User: The target is an MmgE/PrpD family protein from Pseudomonadaceae.
Target sequence: MQFDPNTAIVKAVELTTAHLTKPDMQLLQSLADQYAASSVPPTVMAHLYGAVIAIGALTVEAIKAAGCSSQLGAILDGCLRDGEVMYLAFDSTGPFVEGLEEFDW
Starting antibody Fv, HC then LC, each chain numbered sequentially: VH: EVKLLESGGGLVKPGGSLKLSCTASGITFDFLFDSWVRQIPEKRLEWVASIIVGTATYYPDSVAGRFTISRDNVRNILYLQMSSLRSEDTALYYCARGDYLQYWGQGTLVTVSS VL: DIVMTQAAFSNPVTLGTSASISCRSTKSILSNRYYSYLYWYLQKPGQSPQLLIYQTSNRASGVPNRFSSSGSGTDFTLRISRVEAEDVGVYYCAQFSEGRWTFGGGTKLEIK

Folding the sequences together gives this model.
Amino acid sequence: MQFDPNTAIVKAVELTTAHLTKPDMQLLQSLADQYAASSVPPTVMAHLYGAVIAIGALTVEAIKAAGCSSQLGAILDGCLRDGEVMYLAFDSTGPFVEGLEEFDW
Amino acid sequence: EVKLLESGGGLVKPGGSLKLSCTASGITFDFLFDSWVRQIPEKRLEWVASIIVGTATYYPDSVAGRFTISRDNVRNILYLQMSSLRSEDTALYYCARGDYLQYWGQGTLVTVSS
Amino acid sequence: DIVMTQAAFSNPVTLGTSASISCRSTKSILSNRYYSYLYWYLQKPGQSPQLLIYQTSNRASGVPNRFSSSGSGTDFTLRISRVEAEDVGVYYCAQFSEGRWTFGGGTKLEIK
């Protein structure tokens, strides 16, 4: 039996960490630590070069409640309204998107 | 086993104040989502406050400006400060915690009566 | 604001038969491709509410597989196969959006 990856594909959005402010990245790191200490599966995962967010209403609300930038909030809202985006990934080598601010940090 | 215990309920006159507390035991984790839900006996459940990641607070119009949810993060104690109490605030107040409201205490009764 | 509506009483059922409880909202419940942010709770007589179903159809830990739920948009249904005496109580639907919870009025399960 061979594994067919098409049976388990989900939609993800990948962006450069340049679209995050430094406080945004610090906030995602702090939330990832808090989720790792919680009883729920982590929906914010952060590391040295980026972060991965499992898109869901409660996770988006938690990131906003932690004081994310207006741009990160708008990106999260867009992913949530899409309804099919499962994951949002930020990576230092990720793509740039026209119309989003870039931050130097 | 996770156990939540509310306290601080009692009899208070209209216009008065009370502070409810919710303690947790049997846990190995921190809560990220915390709520208070009230119920008049044999009536519907009514959400009255949430605090998310210990900072952002949310209230329905019925209690906004009169109730304040807060949390002692070191002790993992959840609070509800109630002021300008009215007779319609008479209810059993539950601590309901978790992102799906999966943990509930036994409730503490608040009676607002002259 | 969103209003969650439930009938106050279910159709009475005989033990061992099935029951259905409906929940209707005034506007579409927030959703993704896989589920809506809709939850079910049971309050047994004299007890605190307990979570039964989260995110439309996922059973909470310890909830028997005779409980199931489905729905989308504005219409959701909780189904209980093989109703037992311990299932007596009030069933609440609830939704979460933008930091706020909204509960339905509750449906009391009646046994013939």
């Amino acid at each position: 039996m061979q594994f067919d990856p098409n049976t388990a594909i989900v939609k993800a959005v990948e962006l450069t960490t340049a679209h995050l402010t430094k406080p945004d990245m610090q906030l995602l790191q702090s939330l990832a630590d808090q989720y790792a200490a919680s009883s729920v599966p982590p929906t914010v995962m952060a590391h040295l070069y980026g972060a991965v967010i499992a898109i869901g209403a409660l996770t988006v609300e938690a990131i906003k409640a932690a004081g994310c930038s207006s741009q990160l909030g708008a990106i999260l809202d867009g992913c949530l309204r899409d309804g099919e985006v499962m994951y949002l990934a930020f990576d230092s080598t990720g793509p740039f998107v026209e119309g989003l601010e870039e931050f130097d940090w | 086993e996770v156990k939540l215990l509310e306290s601080g309920g009692g009899l208070v006159k209209p216009g008065g104040s009370l502070k409810l507390s919710c303690t947790a035991s049997g846990i190995t984790f921190d809560f990220l989502f915390d709520s208070w839900v009230r119920q008049i006996p044999e009536k519907r459940l009514e959400w009255v406050a949430s605090i998310i990641v210990g900072t952002a607070t949310y209230y329905p119009d019925s209690v906004a400006g009169r109730f304040t949810i807060s949390r002692d993060n070191v002790r993992n104690i959840l609070y509800l400060q109630m002021s300008s109490l009215r007779s319609e605030d008479t209810a059993l107040y539950y601590c309901a915690r978790g992102d799906y409201l999966q943990y509930w205490g036994q409730g503490t009764l608040v009676t607002v009566s002259s | 604001d969103i209003v969650m509506t439930q009938a106050a009483f279910s159709n009475p059922v005989t033990l061992g038969t099935s029951a259905s409880i409906s929940c209707r909202s005034t506007k579409s419940i927030l959703s993704n491709r896989y589920y809506s942010y809709l939850y079910w709770y049971l309050q047994k007589p004299g007890q605190s509410p307990q979570l039964l179903i989260y995110q439309t159809s996922n059973r909470a830990s310890g909830v028997p597989n005779r409980f199931s739920s489905s729905g989308s948009g504005t219409d959701f249904t909780l189904r209980i196969s093989r109703v037992e005496a311990e299932d007596v109580g009030v069933y609440y639907c609830a939704q979460f959006s933008e930091g706020r919870w909204t509960f339905g009025g509750g449906t009391k399960l009646e046994i013939k």
Everything said here about structure or binding is computed by models, not measured at the bench. The best design so far is the incumbent, at first the starting Fv. Classify the variant with HC Y103D and LC Y34E as affinity-enhancing, affinity-reducing, or neutral.

Expert: Affinity-reducing, by prediction; the incumbent stays. In the incumbent, HC Y103 in CDR-H3 only grazes target S39, while LC Y34 in CDR-L1 packs against target M86. The variant has no reliable modelled pose, so its new contacts can't be read. A likely reason is that E34 sets a charge against nonpolar M86, but the two replacements aren't separated.

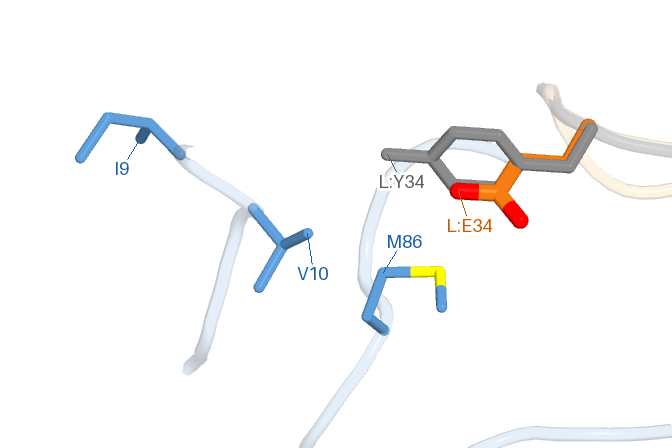
LC Y34E, with the old side chain in gray, the new one in orange and target residues I9, V10 and M86 in blue. Each close-up shows one of several predicted models, with close polar atoms joined by dashes; the text goes by what most predictions agree on, which may be fewer bonds.

User: What's the effect of HC F33H on binding?

Expert: Negative, as predicted, so the incumbent holds. F33 sits in CDR-H1 and packs on target L58 and A62. H33 can't be placed with confidence. Histidine is smaller and more polar than phenylalanine, which probably suits that nonpolar pair less well.

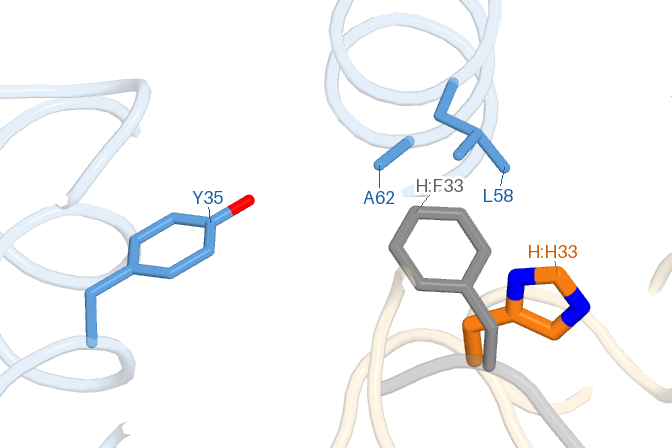
HC F33H beside target Y35, L58 and A62.

User: What is the expected affinity change when HC D30I and HC F33K are made together?

Expert: A decrease, and the incumbent remains. D30, also in CDR-H1, has no lasting contact with the target here, whereas F33 covers target L58 and A62. The model offers no trustworthy pose for either new residue. Lysine's charge is probably unwelcome against L58 and A62, though D30I may contribute to the loss.

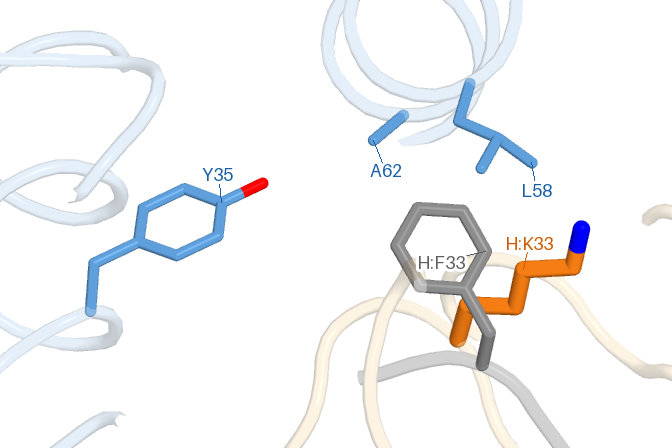
HC F33K beside target Y35, L58 and A62.

User: Does LC L30I hurt the binder's binding?

Expert: No, predicted binding is essentially unchanged, and the incumbent is kept. L30 in CDR-L1 makes only slight contact with target A57. The pose of I30 is uncertain, but leucine and isoleucine are nonpolar and alike in size, so a small effect at a lightly used position is unsurprising.

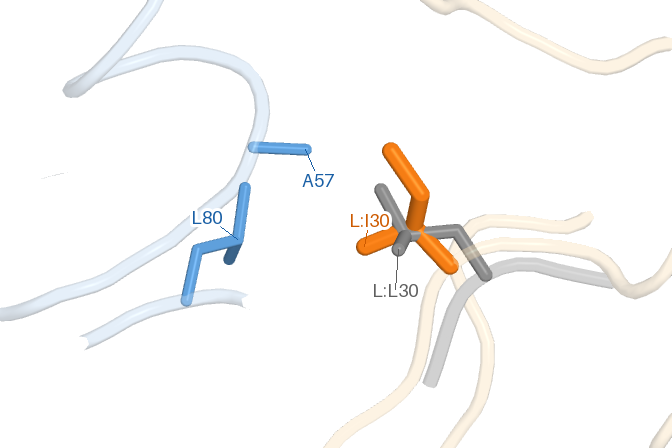
LC L30I beside target A57 and L80.

User: Classify the variant combining LC Y34F and LC G99S.

Expert: Affinity-reducing, according to the prediction; the incumbent stays. Y34 packs on target M86, while G99 in CDR-L3 has no steady contact. Phenylalanine keeps the aromatic ring and loses only the hydroxyl, so the known contacts don't explain the drop. With no dependable pose and two replacements, the cause stays open.

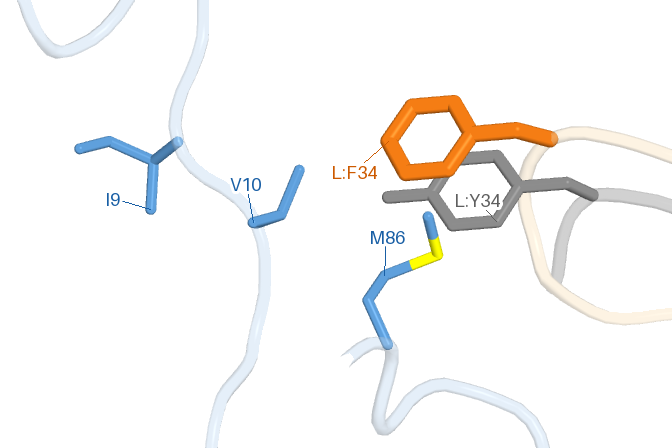
LC Y34F beside target I9, V10 and M86.

User: What does HC F33Y do to binding?

Expert: Neutral, by prediction, so the incumbent is retained. This time the pose is readable. Y33 still packs on target L58, gives up A62, and gains both packing and a hydrogen bond with target Y35. The new polar contact may roughly offset the lost nonpolar one.

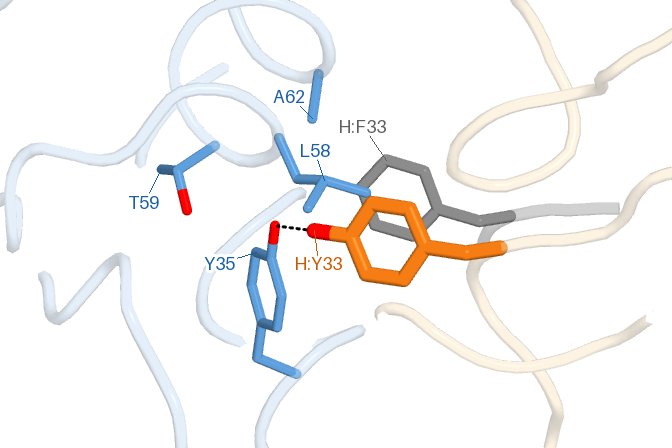
HC F33Y beside target Y35, L58, T59 and A62.

User: What affinity change is expected from HC I52V with HC Y58Q?

Expert: A decrease, so the incumbent stands. Both residues are in CDR-H2: I52 packs on target E61 and A62, and Y58 hydrogen-bonds to E61. Neither V52 nor Q58 can be placed confidently. Valine is slightly smaller than isoleucine, and glutamine lacks tyrosine's ring, so either could weaken this patch; the result doesn't say which.

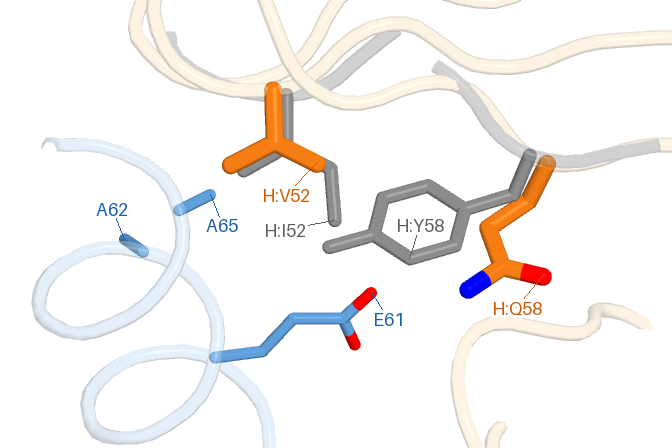
HC I52V and HC Y58Q beside target E61, A62 and A65.

User: Does pairing HC I52E with LC Y37H hurt binding?

Expert: Yes, it is predicted to hurt, and the incumbent remains. I52 packs on target E61 and A62; the side chain of Y37, in CDR-L1, hydrogen-bonds to the backbone of target A57. The variant's pose is unclear. E52 would probably bring a negative charge close to the like-charged E61, but Y37H could also be at fault.

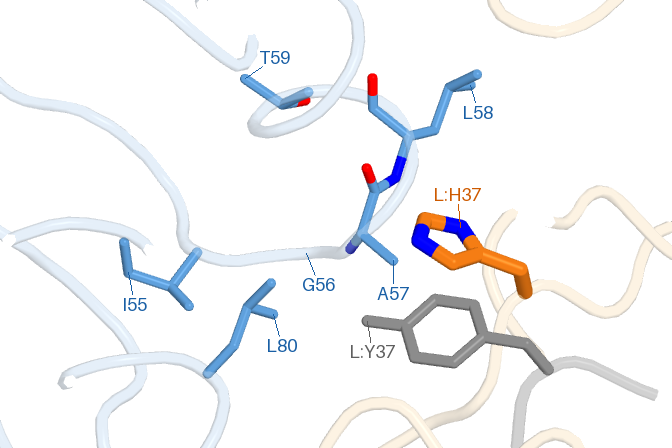
LC Y37H beside target I55, G56, A57, L58, T59 and L80.

User: Classify HC L32A: affinity-enhancing, affinity-reducing, or neutral?

Expert: Affinity-enhancing, by prediction, and this variant becomes the incumbent. L32 in CDR-H1 packs on target Q34 and Y35. A32 loses that packing but forms a hydrogen bond from its own backbone to Q34. That bond may help compensate, though the contacts alone don't show why the smaller side chain comes out ahead.

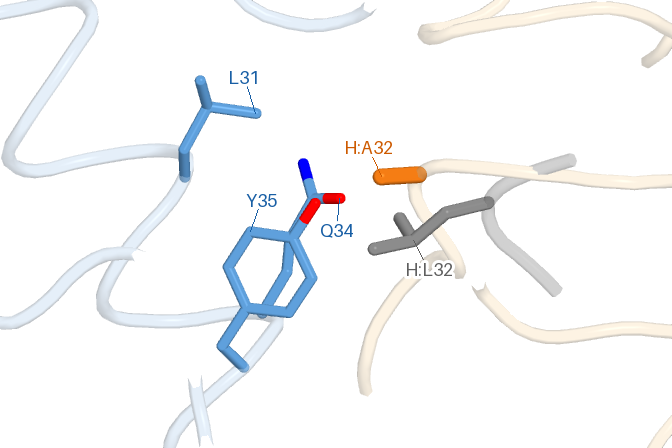
HC L32A beside target L31, Q34 and Y35.

User: With A32 now in place, what is the effect of LC R33P plus LC Y34H?

Expert: Negative, and strongly so in the prediction; the A32 design stays the incumbent. R33 in CDR-L1 shares a backbone-to-backbone hydrogen bond with target G83 and packs on E84. Y34 packs on target V10, E84 and M86, and its side chain hydrogen-bonds to the backbones of K11 and E84. No replacement contacts can be read with confidence. Disturbing this dense cluster may explain the drop, but neither replacement is isolated.

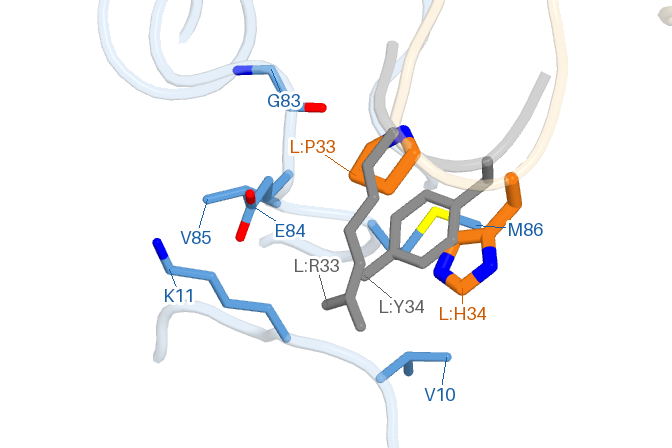
LC R33P and LC Y34H beside target V10, K11, G83, E84, V85 and M86.

User: What is the expected affinity change for HC Y58K?

Expert: A large decrease, so the incumbent holds. Y58 hydrogen-bonds to target E61, and K58 has no reliable pose. Lysine's positive charge might be expected to suit acidic E61, so charge doesn't explain this result. The loss of tyrosine's aromatic ring may matter more.

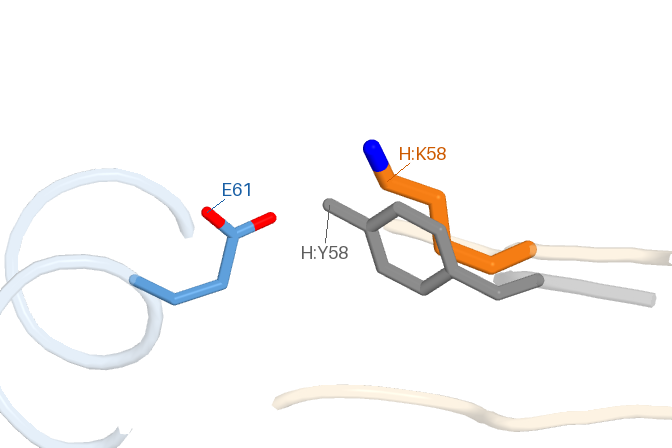
HC Y58K beside target E61.

User: Do HC T55V and HC D99E, together, hurt binding?

Expert: Yes, they are predicted to hurt it badly, and the incumbent stays. The side chain of T55, in CDR-H2, hydrogen-bonds to the backbone of target A65. D99, in CDR-H3, packs on and hydrogen-bonds to target Y35. The new pose is not dependable. Valine has no hydroxyl to replace threonine's, a probable cost, while the share due to D99E is unknown.

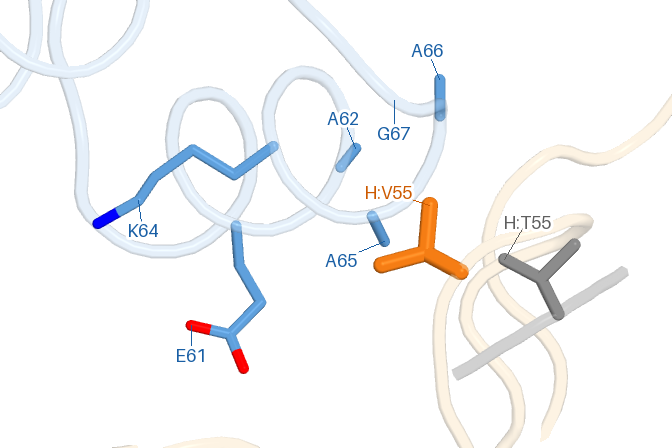
HC T55V, laid onto the earlier design's pose, near target E61, A62, K64, A65, A66 and G67.

User: Classify the variant with LC R33P and LC Y37D.

Expert: Strongly affinity-enhancing, by prediction; it becomes the new incumbent. R33 gives up its backbone bond to target G83, but P33 packs on E84 and M86. Y37 packs on target G56, A57 and L58 and bonds to A57's backbone; D37 keeps only the packing on A57. The whole pose shifts: HC A56 now packs on A65, Y58 on E61 and D99 on V40, while F29 and A32 lose Q34 and I52 loses E61. This mixed exchange doesn't explain so large a gain, and credit can't be divided between the replacements.

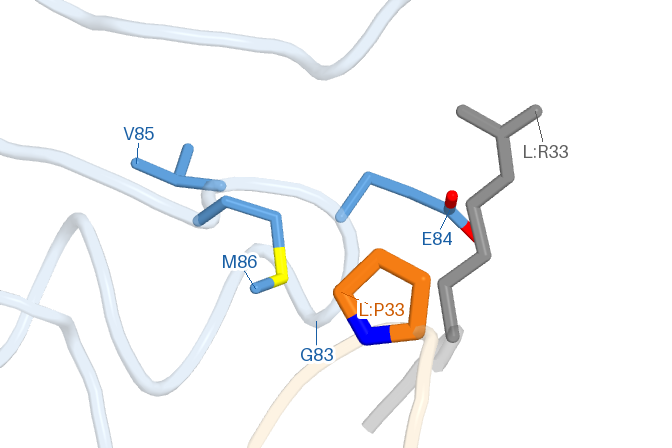
LC R33P beside target G83, E84, V85 and M86.

User: From there, what do HC A32L and LC Y34H do together?

Expert: Positive, as predicted, and the variant is carried forward as the incumbent. A32 packs on target Y35; L32 packs on both Q34 and Y35. Y34 packs on target V10 and M86, while H34 keeps only M86. Elsewhere, HC F29 gains S39 and I52 regains E61. Leucine's larger nonpolar surface may help in this shifted pose, but Y34H isn't tested apart from it.

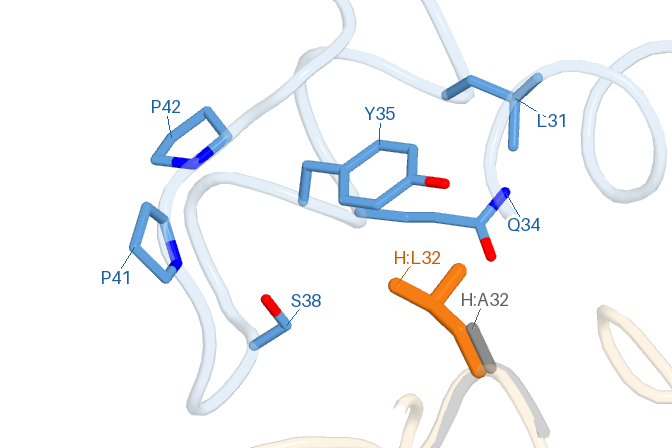
HC A32L beside target L31, Q34, Y35, S38, P41 and P42.

User: What affinity change is expected from HC D30S with LC G99M?

Expert: A large decrease, leaving the incumbent in place. D30 now shares a backbone-to-backbone hydrogen bond with target A37; S30 merely brushes Q34. M99 improves on G99's faint touch by packing on target E61, yet HC I52 loses E61 and LC D37 loses A57. The lost contacts plausibly outweigh the added one, with neither replacement singled out.

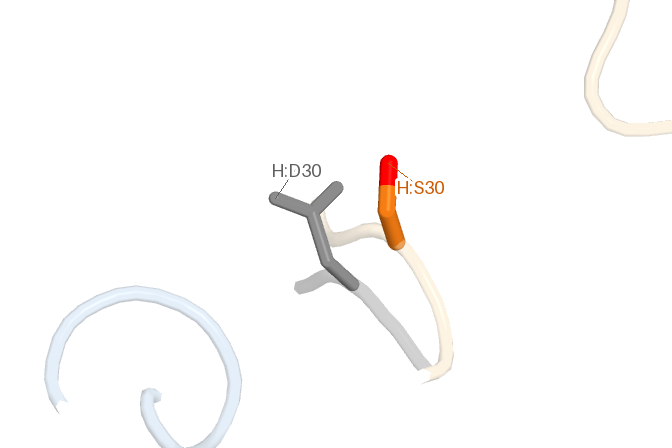
HC D30S, with the old binder laid onto the new pose and no target residue close enough to be drawn.

User: Does HC L32G hurt binding?

Expert: Yes, the prediction is weaker binding, and the incumbent is kept. L32 packs on target Q34 and Y35, while G32 has no steady contact. HC F31 moves onto L31, Q34 and Y35, but F29 loses S38 and S39, and I52 loses E61. Glycine has no side chain to cover this surface, and F31 apparently doesn't make up for it.

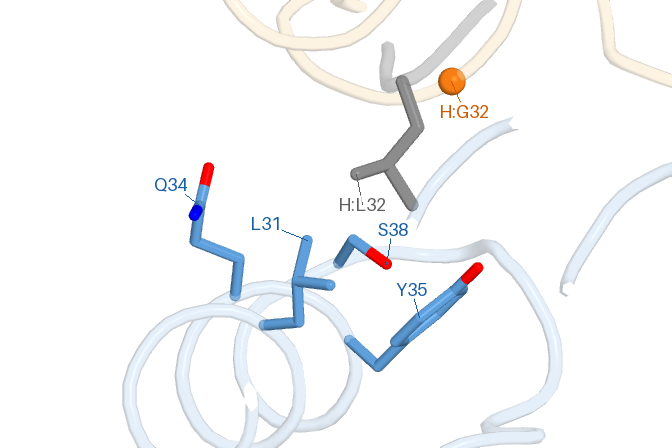
HC L32G beside target L31, Q34, Y35 and S38.

User: Which design is the overall best, and how does it differ from the start?

Expert: It is the variant that brought in HC A32L and LC Y34H, predicted to bind far better than the starting Fv. Since HC L32 is back to its original residue, the net changes are all in CDR-L1: R33P, Y34H and Y37D.
Final design: VH: EVKLLESGGGLVKPGGSLKLSCTASGITFDFLFDSWVRQIPEKRLEWVASIIVGTATYYPDSVAGRFTISRDNVRNILYLQMSSLRSEDTALYYCARGDYLQYWGQGTLVTVSS VL: DIVMTQAAFSNPVTLGTSASISCRSTKSILSNPHYSDLYWYLQKPGQSPQLLIYQTSNRASGVPNRFSSSGSGTDFTLRISRVEAEDVGVYYCAQFSEGRWTFGGGTKLEIK

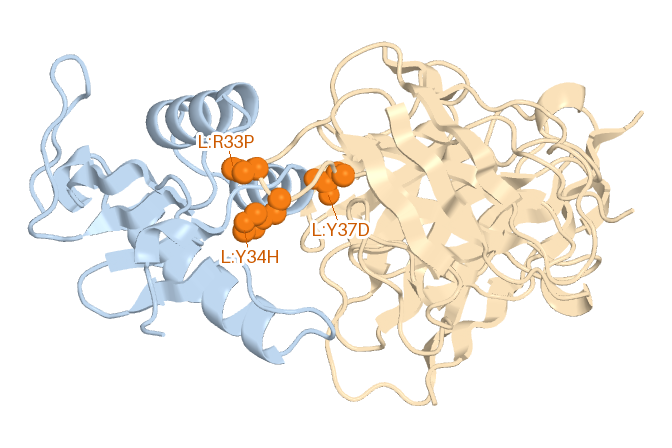
The whole final complex, with the target in pale blue, the binder in pale orange and the side chains that differ from the start as orange spheres.

User: What does this target want from a binder?

Expert: The predictions favor a nonpolar heavy-chain surface with a few well-placed polar contacts. At HC 33, keep an aromatic residue over target L58 and A62: F and Y score alike, H does worse, and K does worse alongside D30I. HC I52 and V53 cover target E61, A62, A65 and A66; changes at 52 lose ground, though only in pairs, and a negative charge facing E61 looks risky.

Keep Y at HC 58 for E61, since K alone is strongly disfavored. T55 and D99 are best left alone, as is D30 in the final pose, though each was tested only with a partner. HC 32 depends on context: A beats L in the original pose, while L beats G in the final one.

In CDR-L1, the predictions favor P33, H34 and D37 as a set near target A57, E84 and M86. They shouldn't be treated as independent improvements: P33 with H34 fares far worse when Y37 is still present. E or F at LC 34 also fares worse, each with a partner. The safest reading is to keep the set together and avoid polar or charged replacements at HC 33.